Nanobody recognition of a helical face of dephospho-CoA kinase

A glutamate projects from a helix of the Bacteroidales dephospho-CoA kinase, its charged tip set among a tyrosine, a tryptophan, a lysine and a leucine. This surface is the target of a 126-residue nanobody. All structures and binding outcomes described here come from computation, and none from experiment.

The target sequence is: MSIKIGITGGIGSGKTFICKIIEHLGYPVFYSDDVARSITETDDSVIDSIKKYFGEKIYFGRKLNRKLLASIVFNDKSKLKMLNSIIHPAVASYFEEWCKLNSHHKLVFKEAAILFESGAYKQLDKNILVTAPLGIRIKRVMERDGVGEQAVKERVKNQMPEDEKIKLADFVIINDSEHLIVPQVINIIESVLK

The starting nanobody is: QVQLVESGGGLVQAGDSLRLSCAASGRTSSIFVVAWFRQAPGKEREFVAAISWRYGFTYYADSVRGRFTISKDNAKNTVNLRMNSLKSEDTAIYYCAAADDLDHLGPNSLEEYDYWGQGTQVTVSS

The predicted pose of the binder on its target:
């Protein structure tokens, strides 16, 4: 039975880069956010549920009008909660099947942006927080997205505070250009395998 | 209680493409995973590719990754193996196999599979 390890990090932490290192080391990674986006256009049950609650005009064929859906849920917390109640159980079902297919691996990894906020960490054995100093994270997002500092600060405010995430995490990886990433990943993997 | 029938084998030249099909019938709702295995003359049966039945996650042997594509046709209860850039080393009898579940051995282990087709010959000439 595989040990299930979560990987998360706030905006600008570089968690996807850590996940690619893990894949290079030979461990499979389930990218929850990619799956969530994909199933809204590929999974008939998910599509039908979204149409039922948000109307058929939110779709053109199988293509979701993501801007329209975002505007609807951004202004209405109960509709955001309803959307998540459709998507999160579906992603969990996909993860369960994926884990069975990868049952011959000793470790499997699940990447998720809102791992702690959603409660998804409770289905996992260990959790890794990828972090960096706030200033570094803000600068990374400004350069990546071409947006101003204040816009990035607002996005940071909407995430769970970093000190709360640290309390929930079993391991922390520091991605700040001064700490070597690969040794941190290897140390965690060796610690879990003991 | 699951029947698997392979089709699409034949003689092709190196570099050609070929498409194998595996038609599943019977109690197909119990299937978790379908795989292709192959056996060349004088060699042991080896794993080629697998696809999970419900959500379509795929797994490939290193020797075929990038050249072969496994897919599922839900309407026809068939699993297809598209084989591109065929080499003489791909010459083998190709078997379709299915399992109701996977234990800790993984999708590439023969022992995990409960149901087997009779095989289809693929011959790649140079």
């Amino acid at each position: 039975m595989s040990i299930k390890i979560g990987i998360t990090g706030g905006i600008g932490s570089g968690k996807t880069f850590i996940c690619k290192i893990i894949e290079h080391l030979g461990y499979p990674v389930f990218y929850s956010d990619d799956v969530a986006r994909s199933i809204t256009e590929t999974d008939d049950s998910v599509i039908d549920s979204i149409k039922k609650y948000f109307g058929e005009k939110i779709y053109f064929g199988r293509k979701l009008n993501r801007k329209l859906l975002a505007s609807i849920v951004f202004n209405d917390k109960s509709k955001l909660k309803m959307l998540n109640s459709i998507i999160h159980p579906a992603v969990a079902s996909y993860f369960e099947e994926w884990c069975k297919l990868n049952s011959h691996h000793k470790l499997v990894f699940k990447e998720a942006a809102i791992l702690f906020e959603s409660g998804a960490y409770k289905q996992l054995d260990k959790n890794i927080l990828v972090t960096a100093p706030l200033g570094i994270r803000i600068k990374r997002v400004m350069e990546r997205d071409g947006v101003g500092e204040q816009a990035v600060k607002e996005r940071v405010k909407n995430q769970m505070p970093e000190d709360e995430k640290i309390k929930l995490a079993d391991f922390v990886i520091i991605n700040d250009s001064e700490h070597l990433i690969v040794p941190q990943v290897i140390n965690i993997i060796e610690s879990v395998l003991k | 209680q699951v029947q698997l029938v392979e089709s699409g084998g034949g003689l092709v030249q190196a570099g050609d493409s070929l498409r194998l099909s595996c038609a599943a019938s019977g109690r197909t709702s119990s299937i978790f995973v379908v795989a292709w295995f192959r056996q060349a003359p004088g060699k042991e049966r080896e794993f080629v590719a697998a696809i999970s039945w419900r959500y379509g996650f795929t797994y490939y042997a290193d020797s075929v990754r990038g050249r072969f594509t496994i897919s599922k046709d839900n309407a026809k209860n068939t699993v297809n193996l598209r084989m591109n850039s065929l080499k003489s080393e791909d010459t083998a009898i190709y078997y379709c196999a299915a399992a109701d579940d996977l234990d800790h051995l993984g999708p590439n282990s023969l022992e995990e599979y409960d149901y087997w087709g009779q095989g289809t010959q693929v011959t790649v000439s140079s």

Residues are numbered sequentially along each chain, without an antibody numbering scheme. The binder's CDR2 lies against target S93, Y94, E97 and W98, while F32 of CDR1 packs against target E97 and K100. CDR3 meets the end of the helix, at target K100 and L101, and the following loop, at S103 and H104. Each variant is built from and compared with the reference, the best design up to that point. Substitutions always refer to the binder.

Y59S replaces a CDR2 tyrosine that hydrogen-bonds to target H104 and packs against it. Predicted binding is improved, and the variant becomes the reference. The serine gives up the histidine and rests against target L101, which suggests that the ring's bulk costs more than its hydrogen bond returns.

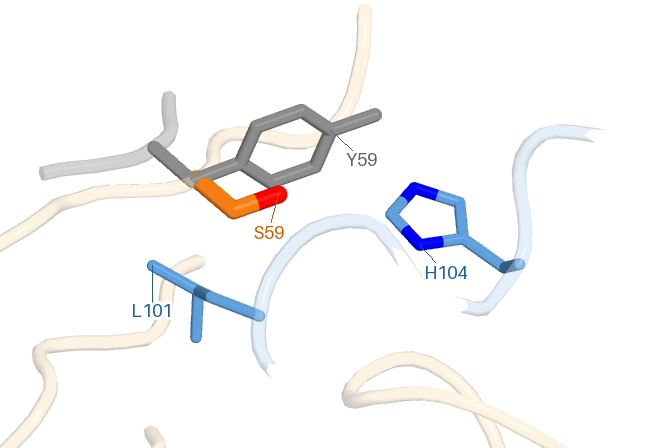
Y59S beside target L101 and H104, with the old side chain in gray, the new one in orange and target residues in blue. Each close-up shows one of several predicted models, with close polar atoms joined by dashes; the text follows the consensus of the predictions, so the two can differ.

L102Y/D103T/G106S alters CDR3, where L102 packs against target L101, the D103 backbone hydrogen-bonds to target S103, and G106 grazes target S103 and H104. Predicted affinity decreases sharply. No reliable binding geometry emerges, so the loss cannot be traced to any one contact.

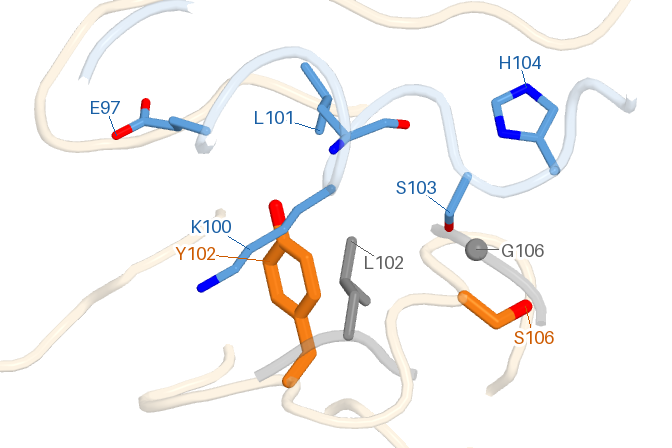
L102Y and G106S near target K100, L101, S103 and H104.

P107T removes a CDR3 proline that lies against target L101 and H104. The substitution is expected to hurt. Threonine keeps that packing and adds hydrogen bonds to the backbone of target K100 and L101 and, through its own backbone, to S103, while binder S52 gains contact with L101. These gains do not explain the outcome; the proline may matter because its ring restrains the loop.

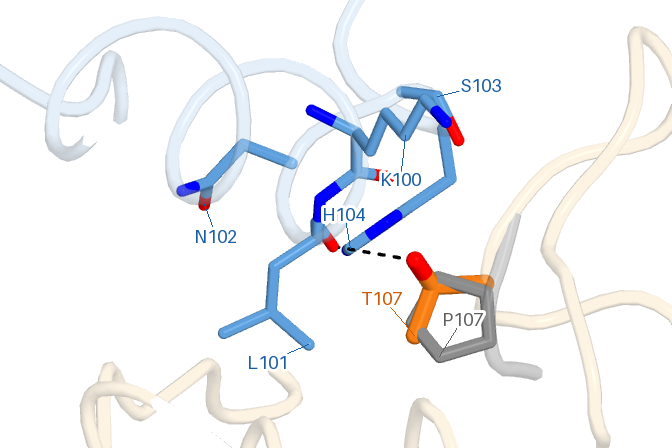
P107T with target K100, L101, S103 and H104.

In R54S/F57V/S59T, the outgoing arginine only brushes target S93 and E97, the phenylalanine packs against Y94, E97 and W98, and the serine meets L101. Predicted binding is greatly reduced, and the binder cannot be placed with confidence. Removing a ring from the target's aromatic patch is a plausible cause, though it is not tested alone.

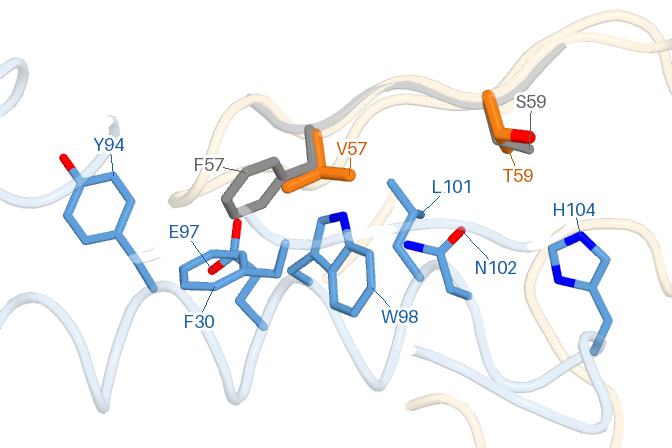
F57V and S59T, laid onto the earlier design's pose, near target F30, Y94, E97, W98 and L101.

G56Q/S59D/P107I changes a glycine at the fringe of target E97, together with the serine on L101 and the proline on L101 and H104. The combination is expected to hurt badly and yields no dependable complex. A carboxylate beside a leucine may be unfavorable, as may the loss of glycine's flexibility or proline's rigidity.

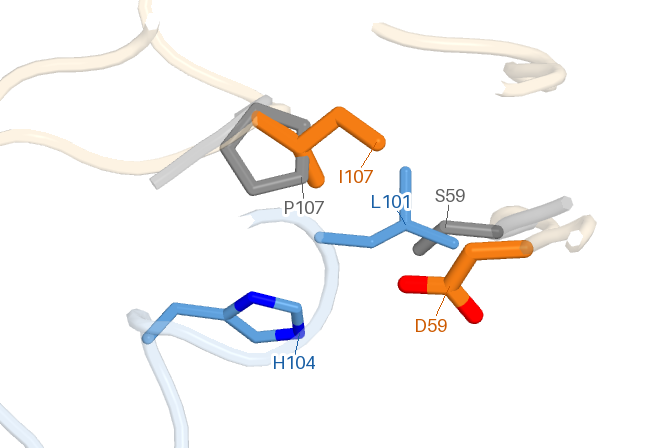
P107I and S59D beside target L101 and H104.

I31D/Y55F/P107V again replaces the proline, along with I31 of CDR1, which has no steady contact, and Y55, which packs against target S93, Y94 and E97 and hydrogen-bonds to S93 and, by its backbone, to E97. Predicted affinity decreases steeply. F55 still packs against Y94 and E97 but loses the hydrogen bonds, D31 comes near the like-charged E97, and V107 keeps the proline's packing while its backbone bonds to S103. Binder F32 and S52 lose packing around E97, whereas F47, S59 and Y60 gain contacts at target L101 or H104. The binder appears to shift toward the loop at the expense of the helix.

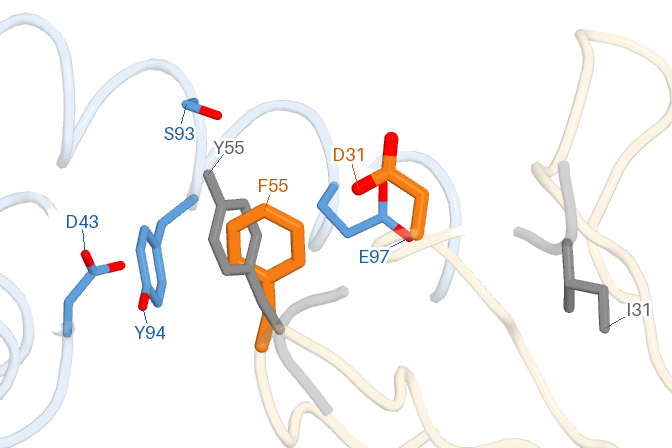
Y55F and I31D near target S93, Y94 and E97.

R54K/P107F/N108S pairs another replacement of the proline with changes to R54, at the edge of target S93 and E97, and N108, which skims target H104. Here predicted binding is reduced. K54 remains peripheral, S108 has no steady contact, F107 covers the same residues as proline, and binder F32 gains target L101. With contacts so similar, an altered loop shape is one possible explanation.

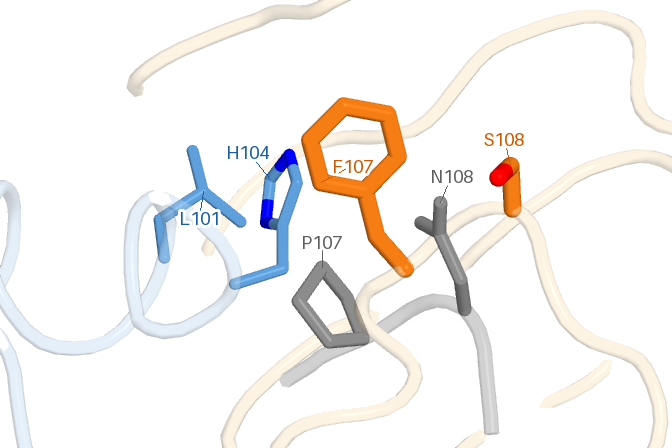
P107F and N108S beside target L101 and H104.

G106R puts a long, charged side chain in place of the glycine that grazes target S103 and H104. This single substitution is expected to hurt severely. Arginine makes no firmer contact, while binder Y55 loses its packing on target S93 and binder L102 its packing on L101. Such distant effects suggest that the loop needs glycine's small size or backbone freedom to seat the binder.

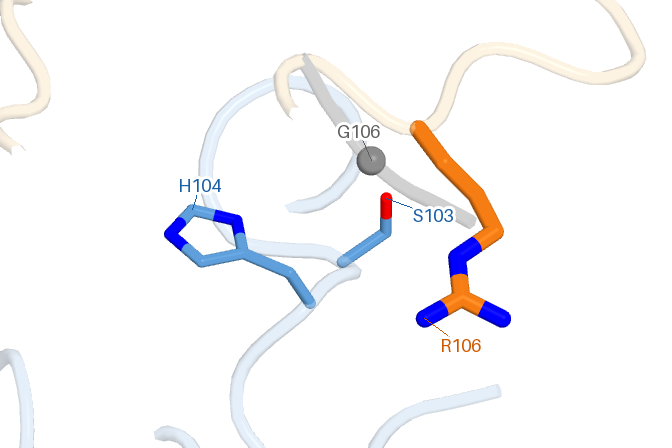
G106R next to target S103 and H104.

S59I exchanges the serine on target L101 for a larger, hydrophobic residue. Predicted binding is essentially unchanged, and serine stays. Isoleucine packs against the same leucine, so the position seems to accept polar or nonpolar side chains smaller than tyrosine.

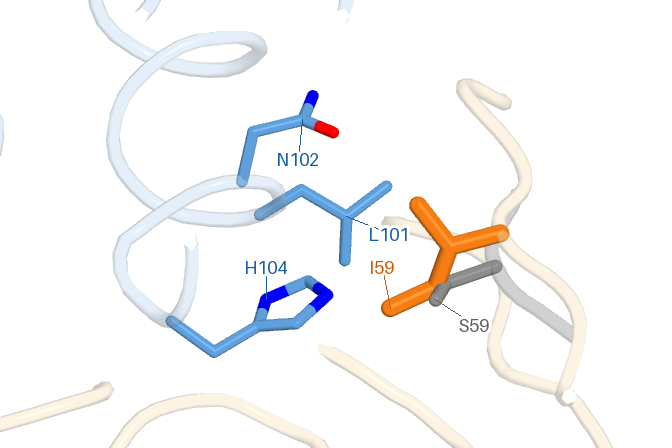
S59I with target L101, N102 and H104.

S52T adds a methyl group to a CDR2 serine that hydrogen-bonds to target E97 and packs against it. Predicted affinity increases, and this variant becomes the reference. Threonine preserves both interactions and also reaches target L101. Its hydroxyl can still serve the carboxylate while the methyl probably fills space beside the leucine.

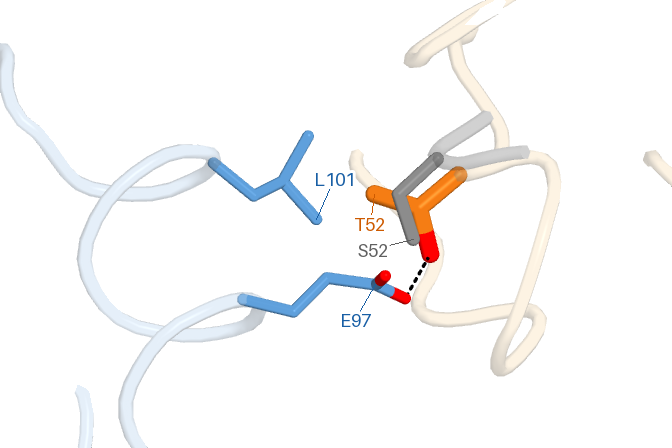
S52T with target E97 and L101.

Y55H/F57W/L105Q changes the tyrosine on target S93, Y94 and E97, the phenylalanine on F30, Y94, E97 and W98, and a CDR3 leucine that scarcely meets S103 and H104. Predicted binding stays about level, and the reference is kept. H55 retains the hydrogen bonds and adds another to Y94, though it no longer packs on S93. W57 extends to target V35 and bonds to the Y94 backbone, while Q105 remains marginal. Other aromatic rings thus seem acceptable, at least in this combination.

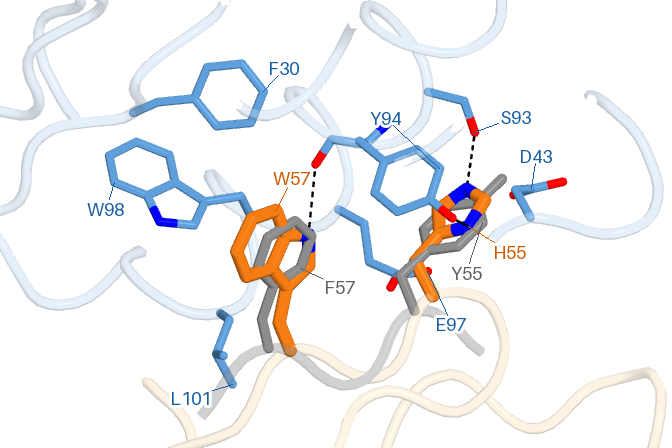
F57W and Y55H among target F30, S93, Y94, E97 and W98.

D101Y/G106Y/P107M replaces the aspartate that forms a salt bridge with target K100, the glycine whose backbone now bonds to S103, and the proline on L101 and H104. Predicted binding is much reduced, with no credible docked structure. Because the glycine and proline are each sensitive alone, the value of the salt bridge remains unresolved.

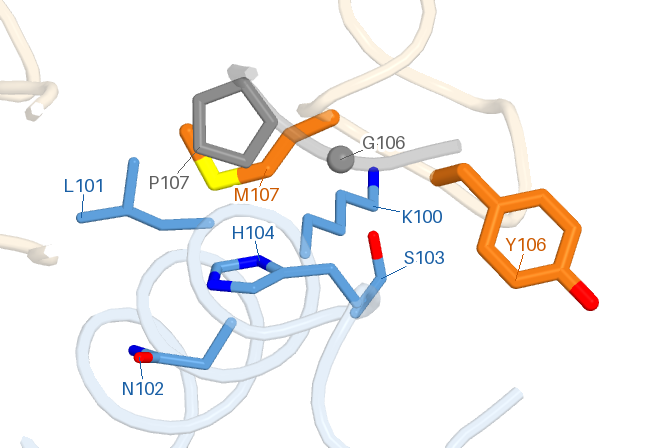
P107M and G106Y near target K100, L101, S103 and H104.

P107Y changes only the proline on target L101 and H104. Predicted affinity decreases. Tyrosine packs against both, but binder S59 loses its contact with L101. As with threonine, touching the same residues does not appear to replace proline's compact, constrained ring.

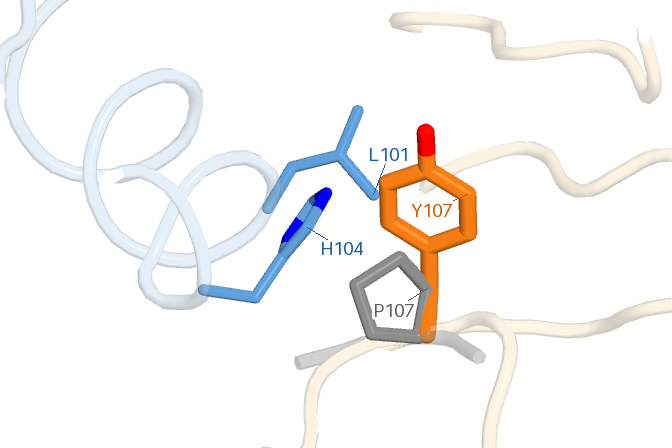
P107Y beside target L101 and H104.

Y55W/L102H/D103H alters the tyrosine bonded to target S93 and E97, the leucine on target L101, and an aspartate that touches S103 only lightly in this reference. These substitutions are expected to hurt greatly, and the binder's position becomes uncertain. Tryptophan may crowd the helix, or histidine may be a poor partner for the target leucine.

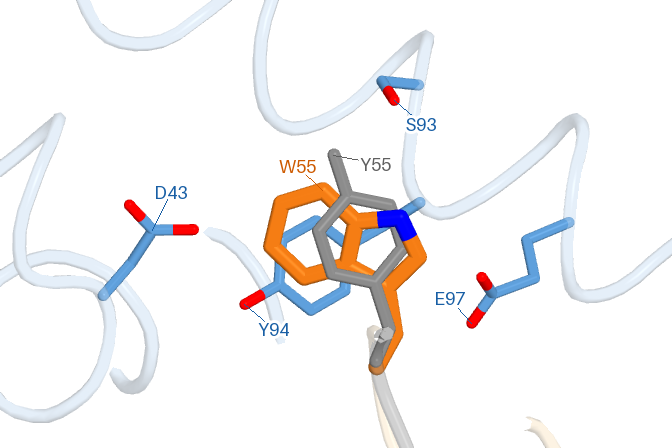
Y55W near target S93, Y94 and E97.

D100L/H104D/L105K changes CDR3 at D100, which has no steady contact, at the binder's own H104, which packs against target M1, and at the marginal L105. The set is expected to help and becomes the reference. D104 hydrogen-bonds to the backbone of M1, while L100 makes no steady contact and K105 only skims target H104. A carboxylate could suit the target's amino terminus, but the gain belongs to the set as a whole.

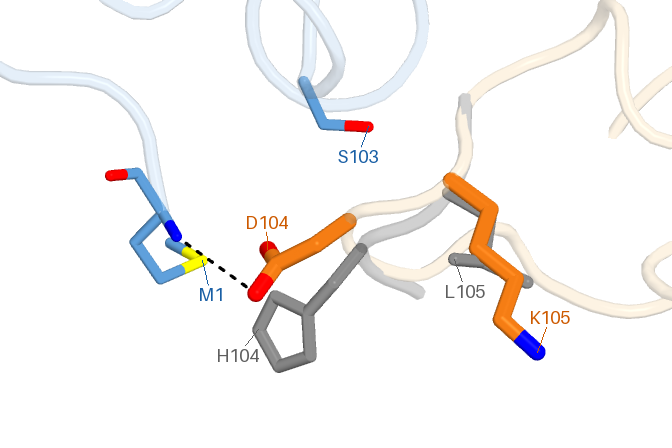
H104D and L105K near target M1 and S103.

R54K/Y55V/G106Q replaces the peripheral arginine, the tyrosine on target S93, Y94 and E97, and the glycine beside S103 and H104. Predicted affinity decreases drastically, and no trustworthy arrangement is found. Valine lacks tyrosine's ring and hydroxyl, and glutamine may disturb the loop as arginine seems to at position 106.

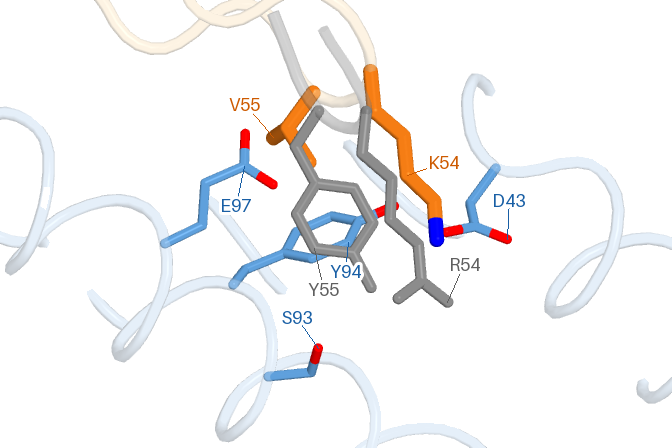
Y55V and R54K near target S93, Y94 and E97.

The best design overall carries S52T/Y59S/D100L/H104D/L105K. Its predicted binding is greatly improved over the start, and its interface is modelled with confidence.

Its sequence is: QVQLVESGGGLVQAGDSLRLSCAASGRTSSIFVVAWFRQAPGKEREFVAAITWRYGFTSYADSVRGRFTISKDNAKNTVNLRMNSLKSEDTAIYYCAAALDLDDKGPNSLEEYDYWGQGTQVTVSS

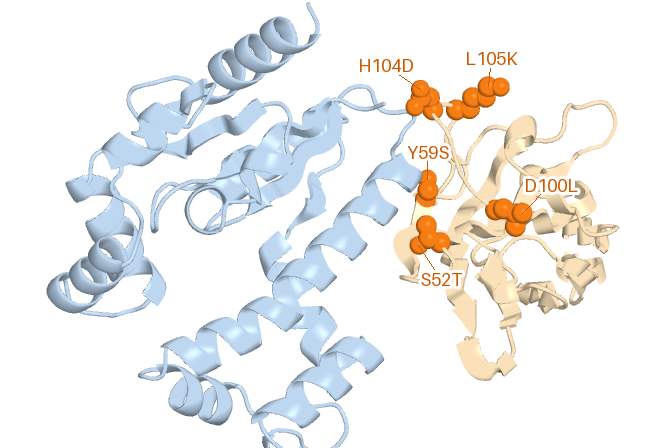
The whole final complex, with the target in pale blue, the binder in pale orange and side chains that differ from the start as orange spheres.

On the target helix, the predictions favor a threonine at binder position 52 that bonds to E97 and reaches L101, a hydrogen-bonding aromatic such as tyrosine at 55 beside S93, and an aromatic ring at 57 against F30, Y94 and W98. Position 59 does better with serine or isoleucine than with tyrosine. The favored design also keeps binder F32 on target E97 and K100, D101 paired with K100, and L102 on L101, and places D104 by the backbone of target M1, although none of these is tested alone. Beside target S103 and H104, the predictions favor glycine at 106 and proline at 107. They argue against replacing either, even for additional hydrogen bonds, and against combinations that strip the aromatic rings from 55 or 57.